Editing a minibinder against a BrnT family toxin

Our starting design is a 79-residue minibinder that sits against a bacterial BrnT family toxin, laying a strand alongside one of the target's strands and a helix across the neighbouring surface.

The target: MEFEWDEKKAVLNYRKHKIKFEDAIHIFLRFTLEWEDNRHDYGESRFIALGTFDGRVVCCVYTDRGDVRRIISAWKADSHEQRTYYTALSRYAAQGEDGLDGV

The starting binder: MLSEEQKRKVREILEKELEKYKGDPRVQIILYAALELLKSDLLRFSKVKLVDGDDVIIYFLKFRFDENNNPIFYEVDLQ

Here is the predicted structure of the unmutated complex.
Amino acid sequence: MEFEWDEKKAVLNYRKHKIKFEDAIHIFLRFTLEWEDNRHDYGESRFIALGTFDGRVVCCVYTDRGDVRRIISAWKADSHEQRTYYTALSRYAAQGEDGLDGV
Amino acid sequence: MLSEEQKRKVREILEKELEKYKGDPRVQIILYAALELLKSDLLRFSKVKLVDGDDVIIYFLKFRFDENNNPIFYEVDLQ
């Protein structure tokens, strides 16, 4: 998976949200909860991802074109988004523990 | 943004899906994730994904609402 972004957008995002796109992409190395962003007709599929980096839950908006993931925005998750993320992670991790049925 | 009535109707659909797929752990996990997104007012007419490296669960969740705010259409696709 390769990542790309607009550098002007990355600078504006950092000024507003204090999250660098270079850091935000690390959330994709771990468990993410994602949903499609259809608030507007973007002409492409966009996703919002919740994941962790450096002990924080981060929200990241992206779109994919083949093997390249384009980062659109990133921000620190609020308390509701953090709870949503950890609840989903807890249920997913419990599947791994219950995998004895699959063994 | 979903209205409170629309959220209630979507929750009812997701809860019925949970019962329908009670014997399918992967469907259970993604349906609970969709319910949490709905509870947090994050869910829209959208796909929900859980991703952990190469392990990917996707639930397609598309709704249309009639004049009475009833959902009249949804799709399910599990990958």

Binder K47, K49 and V51 pair through their backbones with target E36, E34 and T32. Binder L37, L42 and L50 cover a hydrophobic patch formed by target F31, L33 and W35. The binder's second helix runs along the target helix bearing T84, R91 and Y92. Every structure and effect we will see comes from computational prediction, and none is measured. Edited positions are always the binder's.

1. We begin with P25->A/Y32->H/F45->G. P25 has no lasting partner, Y32 rests against target R91, and the F45 backbone hydrogen-bonds to target N38. Predicted affinity increases greatly over the start, and this candidate becomes the running best. A25 grazes target Q95, H32 stays on R91, and G45 pairs backbone to backbone with target E36. Glycine's flexibility may extend the strand pairing, though the three edits share the credit.

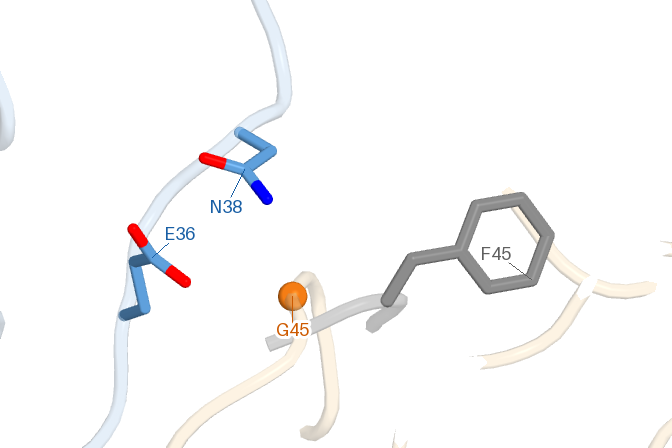
F45->G near target E36 and N38, with the old side chain in gray, the new one in orange and target residues in blue. In every panel, a dashed line is a polar contact in that particular model; the text counts only contacts that most of the models share.

2. Next is K39->E/R44->L/G45->K. K39 makes no regular contact, R44 lies against the like-charged target R39, and G45 pairs with target E36. The modelled association seems to deteriorate sharply, so we discard the edits. L44 still touches target R39, while K45 trades the E36 pairing for a backbone bond to target N38. Losing glycine's freedom may contribute, but no edit is isolated.

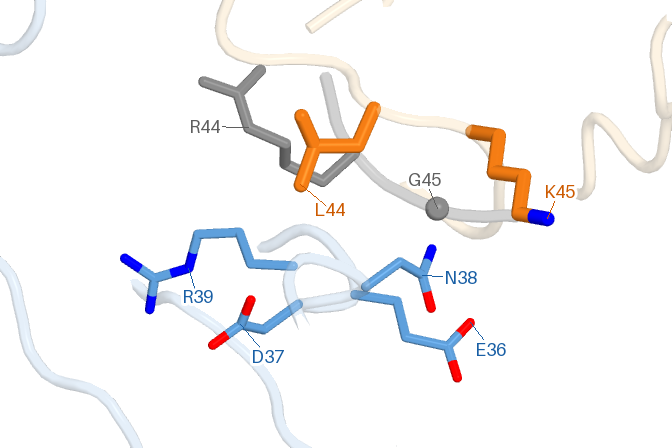
R44->L and G45->K with target E36, D37, N38 and R39.

3. K47->I changes a strand residue that pairs with target E36 and leans on target F47. This variant is predicted to bind about as tightly as the running best, which stays. Isoleucine preserves the pairing and touches both residues, suggesting that the positive charge is dispensable.

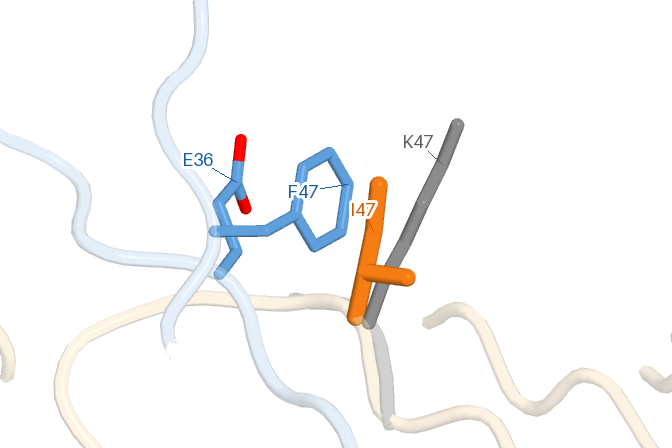
K47->I beside target E36 and F47.

4. Now L37->Y/K49->M. L37 nestles among target L33, W35 and T84. K49 pairs and forms a salt bridge with target E34, lies on F47 and hydrogen-bonds to Y62. Predicted affinity decreases greatly, and neither edit is kept. The binder can no longer be placed reliably, so we have no contacts to read. Tyrosine may crowd the leucine's site, or lysine's polar tip may be missed.

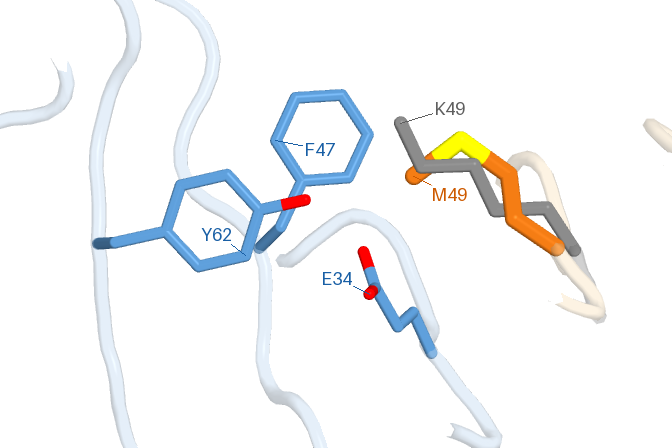
K49->M with target E34, F47 and Y62.

5. I29->A shortens a helix residue that touches target Y92 and Q95. The computed association seems to improve, and this is our new running best. A29 contacts target R91 instead, and binder K47 gains another backbone bond to target E36. Perhaps the smaller side chain lets the helix settle a little differently.

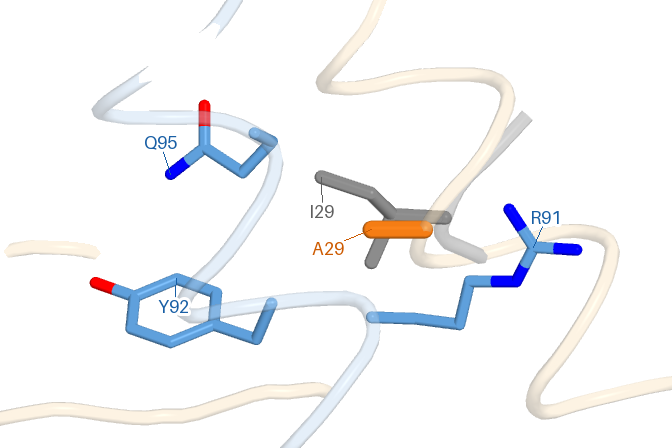
I29->A with target R91, Y92 and Q95.

6. G53->S alters a loop residue with no consistent target partner. The variant is predicted to bind far less tightly than the running best, so glycine stays. Serine only brushes target L29 and R30, but binder D55 loses its hydrogen bond to target Y92, and binder I57 leaves that ring. The turn probably needs a backbone shape that glycine adopts easily.

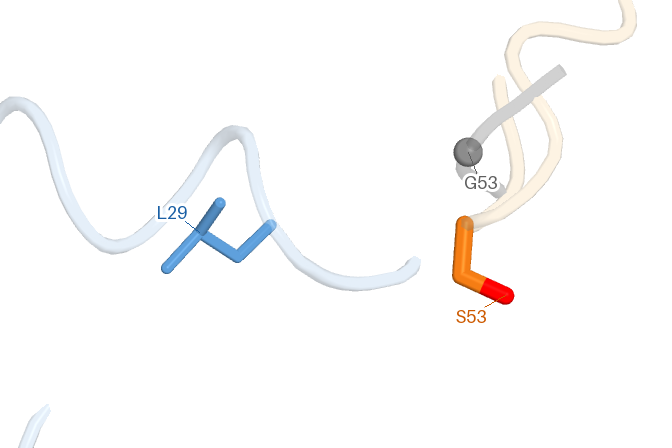
G53->S near target L29.

7. Consider S40->N/L50->V. S40 hydrogen-bonds to target T84, and L50 covers target F31 and L33. Against the running best, expected affinity drops steeply, and we leave both edits behind. No dependable bound arrangement emerges. Valine could be too short for the patch, or asparagine too large beside T84; we cannot tell which.

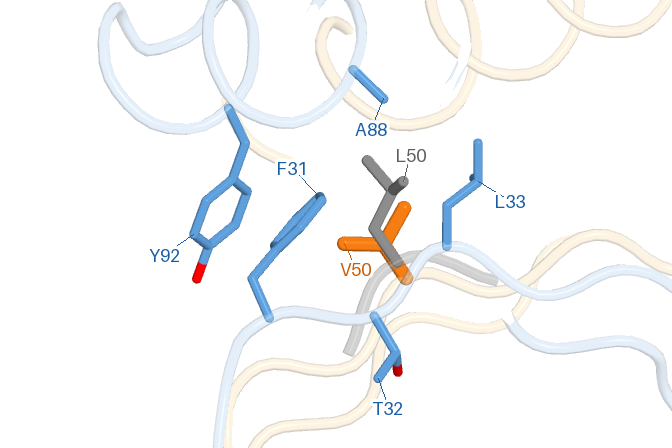
L50->V with target F31, T32, L33, A88 and Y92.

8. Next comes L42->R/R44->Y. L42 makes a backbone bond to target W35 and touches W35, E81 and T84, while R44 meets target D37 and R39. The modelled association seems to hold, and the running best is unchanged. R42 keeps the backbone bond and forms salt bridges with target D78 and E81, and Y44 reaches W35. Binder L37, however, slips off target L33 and T84, which may cancel those gains.

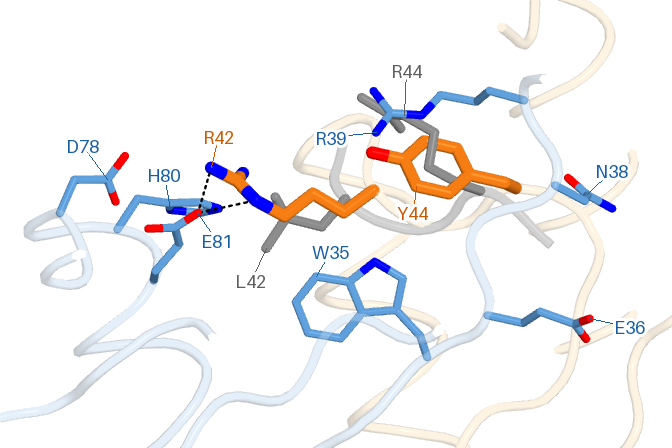
R44->Y and L42->R with target W35, E36, N38, R39, D78, H80 and E81.

9. Now K47->E/K49->R/D55->S. The lysines pair with target E36 and E34 and both lie on target F47, while D55 hydrogen-bonds to target Y92. This variant is predicted to bind less tightly than the running best and is set aside. R49 retains most of lysine's contacts, but E47 puts a negative charge beside target E36, and S55 lets go of Y92. Either could account for the decline.

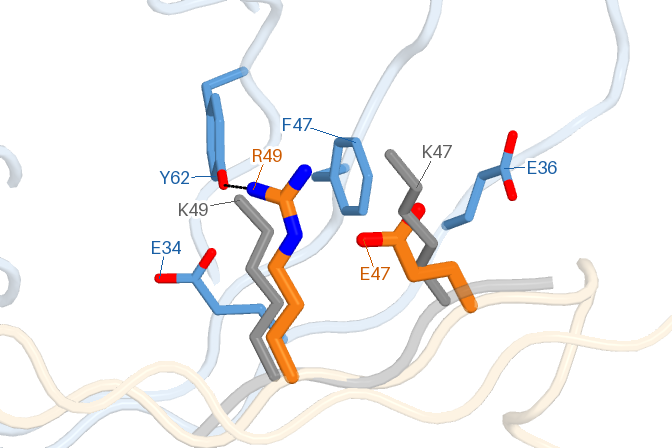
K49->R and K47->E with target E34, E36, F47 and Y62.

10. In A25->Y/L50->F/D55->N, the old residues touch target Q95, the target's F31 and L33, and target Y92, respectively. Computed affinity decreases greatly, so the running best stands. Y25 stays on Q95, and F50 reaches further, to target A88 and Y92. Yet N55 scarcely meets Y92, and binder L37 loses target L33 and T84. The larger ring may wedge the helix away, though the lost aspartate is also a suspect.

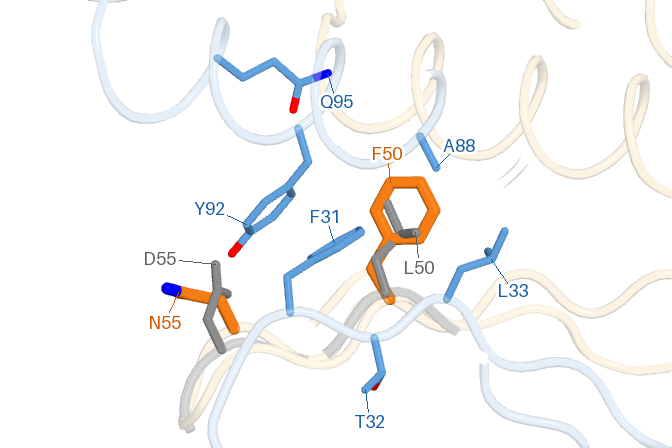
L50->F and D55->N with target F31, T32, L33, A88, Y92 and Q95.

11. A25->H/L37->M/L50->Y changes the alanine against target Q95 and both leucines around target L33. The predicted association seems to deteriorate badly, and nothing is carried forward. The binder's position becomes too uncertain to assign contacts. The hydrophobic patch may fit leucine closely, but this is an inference from combined edits.

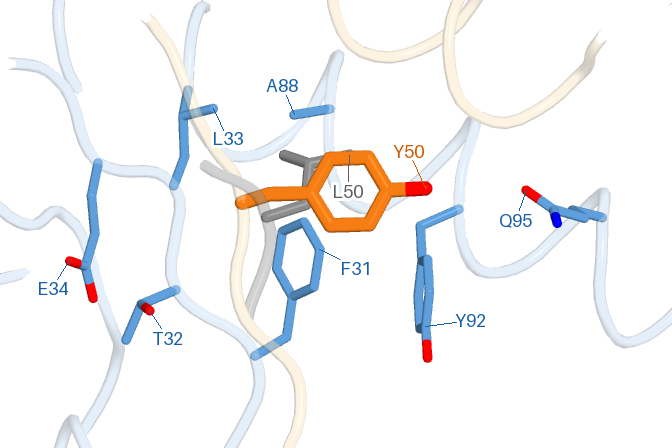
L50->Y with target F31, T32, L33, E34, A88, Y92 and Q95.

12. K49->N replaces the lysine that pairs with target E34, lies along E34 and F47, and hydrogen-bonds to Y62. The variant is expected to bind far less tightly than the running best, so lysine remains. Asparagine keeps only the backbone pairing. This single edit suggests that the position needs a long side chain reaching across the target's sheet.

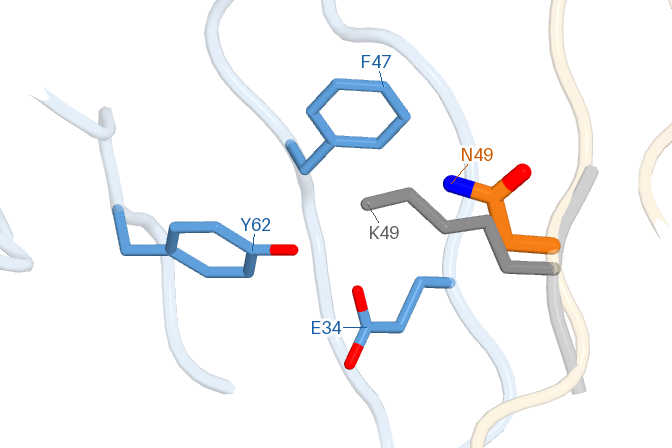
K49->N with target E34, F47 and Y62.

13. Now S46->G/D52->N. The S46 backbone bonds to target E36, and D52 rests against target Y92. Predicted affinity increases, and we take both edits into the running best. G46 makes only glancing contact, binder G45 shifts its backbone bond to target N38, and N52 touches target F31 as well as Y92. A neutral amide may suit those rings better than a charge, or the loop may benefit from flexibility.

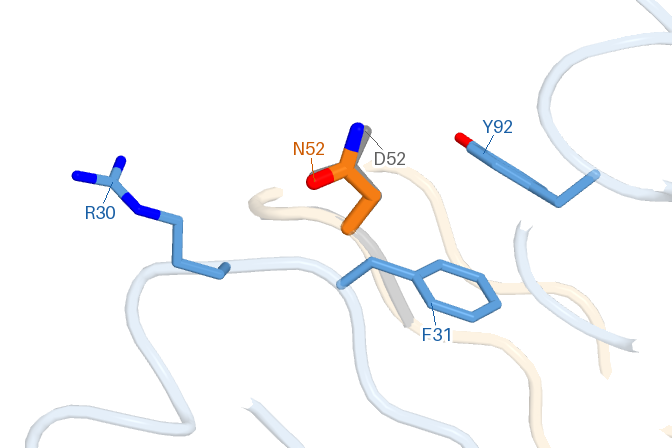
D52->N with target R30, F31 and Y92.

14. R44->Y now comes alone, at a residue that just skims target N38. The computed association seems to hold, and we keep the running best. Tyrosine spreads over target W35, D37, R39 and I48 and hydrogen-bonds to R39. The contacts do not explain why this brings no gain.

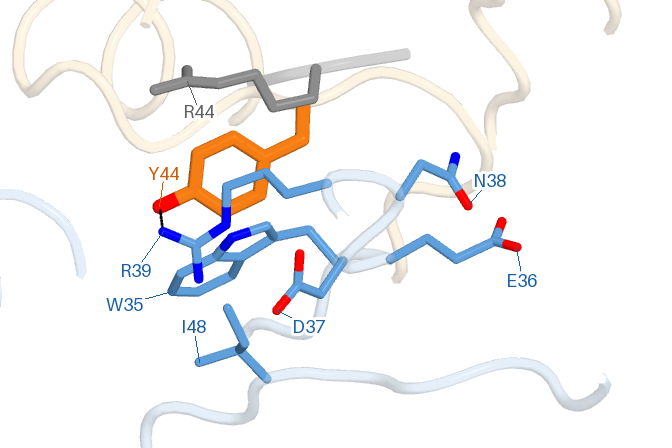
R44->Y with target W35, E36, D37, N38, R39 and I48.

15. H32->D changes the helix residue lying against target R91. The variant is predicted to bind about as tightly as the running best and is not adopted. Aspartate forms a salt bridge with R91, but the cost of shedding water may offset that attraction.

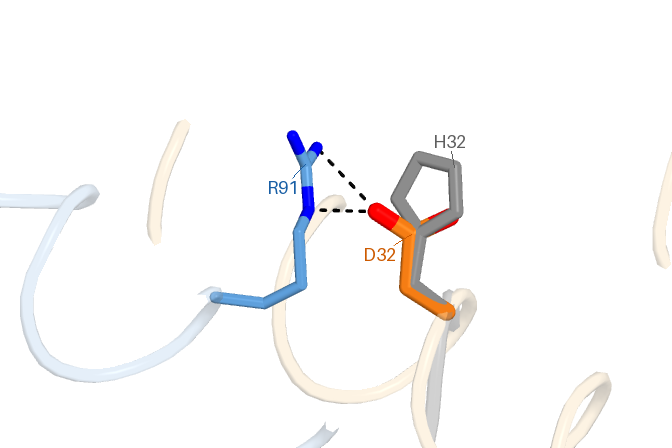
H32->D beside target R91.

16. I58->V trims a second-strand residue that makes no sustained contact with the target. Modelled affinity is maintained, and the running best stays. Valine also has no partner, which fits a conservative edit away from the interface. Binder K49 regains its polar bonds to target E34 and Y62 without apparent benefit.

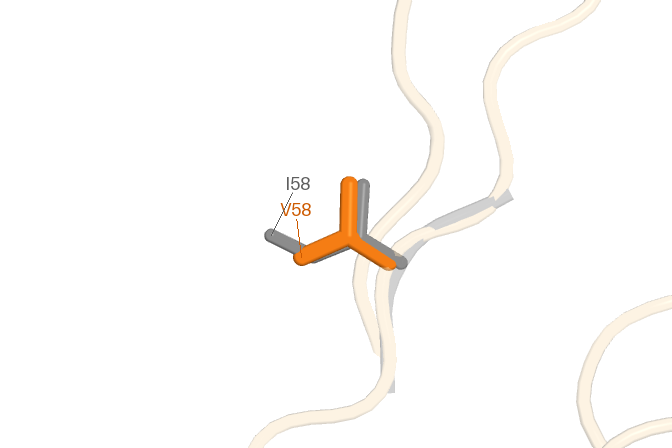
I58->V, with no target residue close enough to be drawn.

17. Next is A25->K/G46->S/D55->L. A25 touches target Q95, G46 grazes target E36 and N38, and D55 hydrogen-bonds to target Y92. The predicted association seems to deteriorate sharply, and we drop the edits. K25 stays on Q95, and S46 bonds to E36. L55 touches Y92 but cannot hydrogen-bond to it, and binder L50 and I57 lose that ring. Disruption around Y92 is a plausible cause, though not an isolated one.

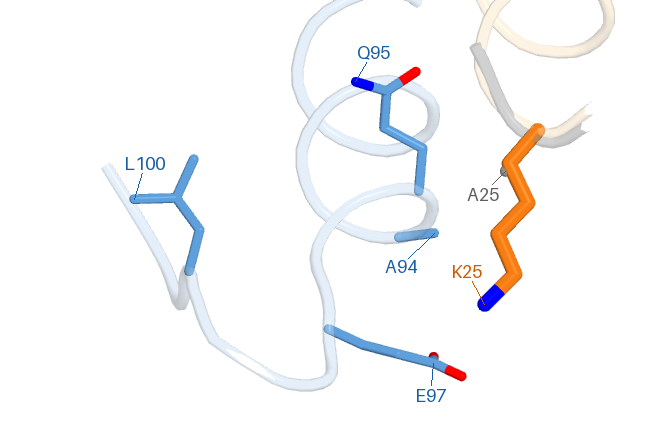
A25->K with target A94, Q95, E97 and L100.

18. A29->I restores the original residue where alanine touches target R91. This variant is predicted to bind about as tightly as the running best, so alanine stays. Isoleucine returns to target Y92 and Q95, while binder L50 loses Y92. Alanine's earlier advantage therefore seems to depend on the surrounding sequence.

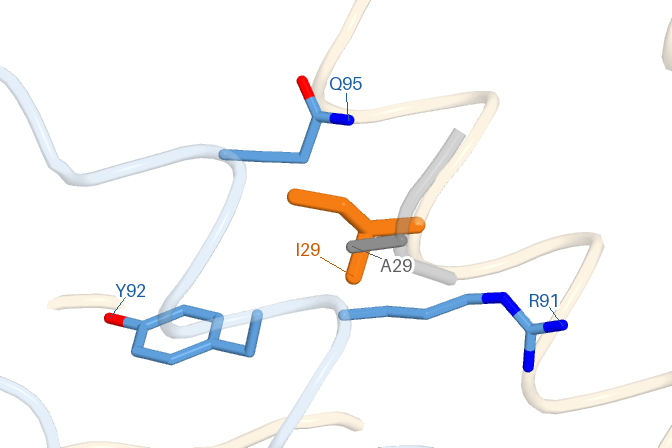
A29->I with target R91, Y92 and Q95.

19. Now A29->D/L42->F/G45->K. A29 touches target R91, L42 lies on and bonds to target W35, and the G45 backbone bonds to target N38. Expected affinity decreases, and the running best stands. D29 meets target R91 and Q95, K45 keeps the backbone bond, and F42 extends to target H80 and E81. Binder L37 and S40 both lose target T84, so the added bulk may displace the helix end, though any of the edits could contribute.

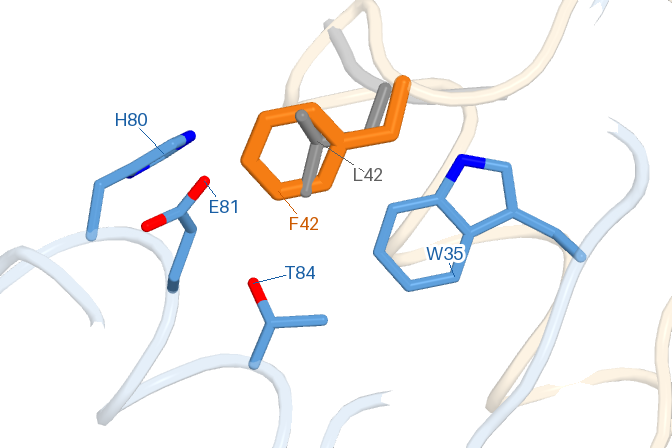
L42->F with target W35, H80, E81 and T84.

The overall best is candidate 13, carrying P25->A/I29->A/Y32->H/F45->G/S46->G/D52->N. It is predicted to bind far more tightly than the start, with a confidently modelled interface.

Its sequence: MLSEEQKRKVREILEKELEKYKGDARVQAILHAALELLKSDLLRGGKVKLVNGDDVIIYFLKFRFDENNNPIFYEVDLQ

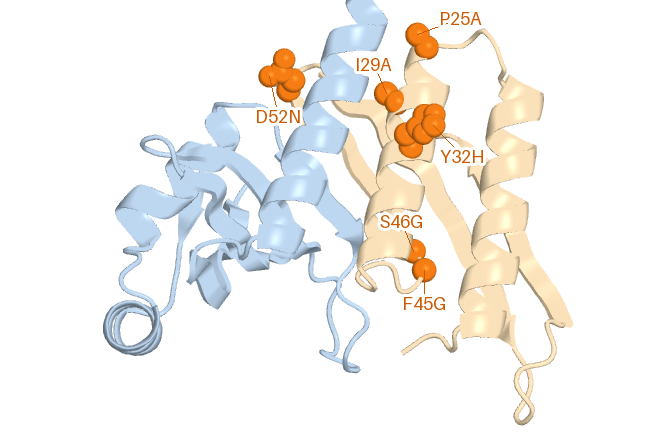
The whole final complex, with the target in pale blue, the binder in pale orange and side chains that differ from the start as orange spheres.

So what does this target want? The predictions favor a strand whose positions 47, 49 and 51 pair with target E36, E34 and T32. Binder 49 should be long enough to reach target F47, with lysine the best supported choice, while binder 47 accepts lysine or isoleucine. They also favor leucines at binder 37 and 50 over the hydrophobic patch, serine at 40 for target T84, and aspartate at 55 for target Y92. Replacements at these four positions always fared worse, but always alongside other edits.

In the binder's loops, the predictions favor glycine at 53 and, less certainly, at 45 and 46, with asparagine at nearby 52 and a backbone bond from 42 to target W35. Binder 29, 32, 44 and 58 allow some variation. Avoid shortening binder 49 or giving 53 a side chain, and be wary of aromatic bulk at 37 and 50 or an acid at 47. Extra contacts and salt bridges at the rim bring no predicted gain by themselves, so protect the paired strand and the packing beside it first.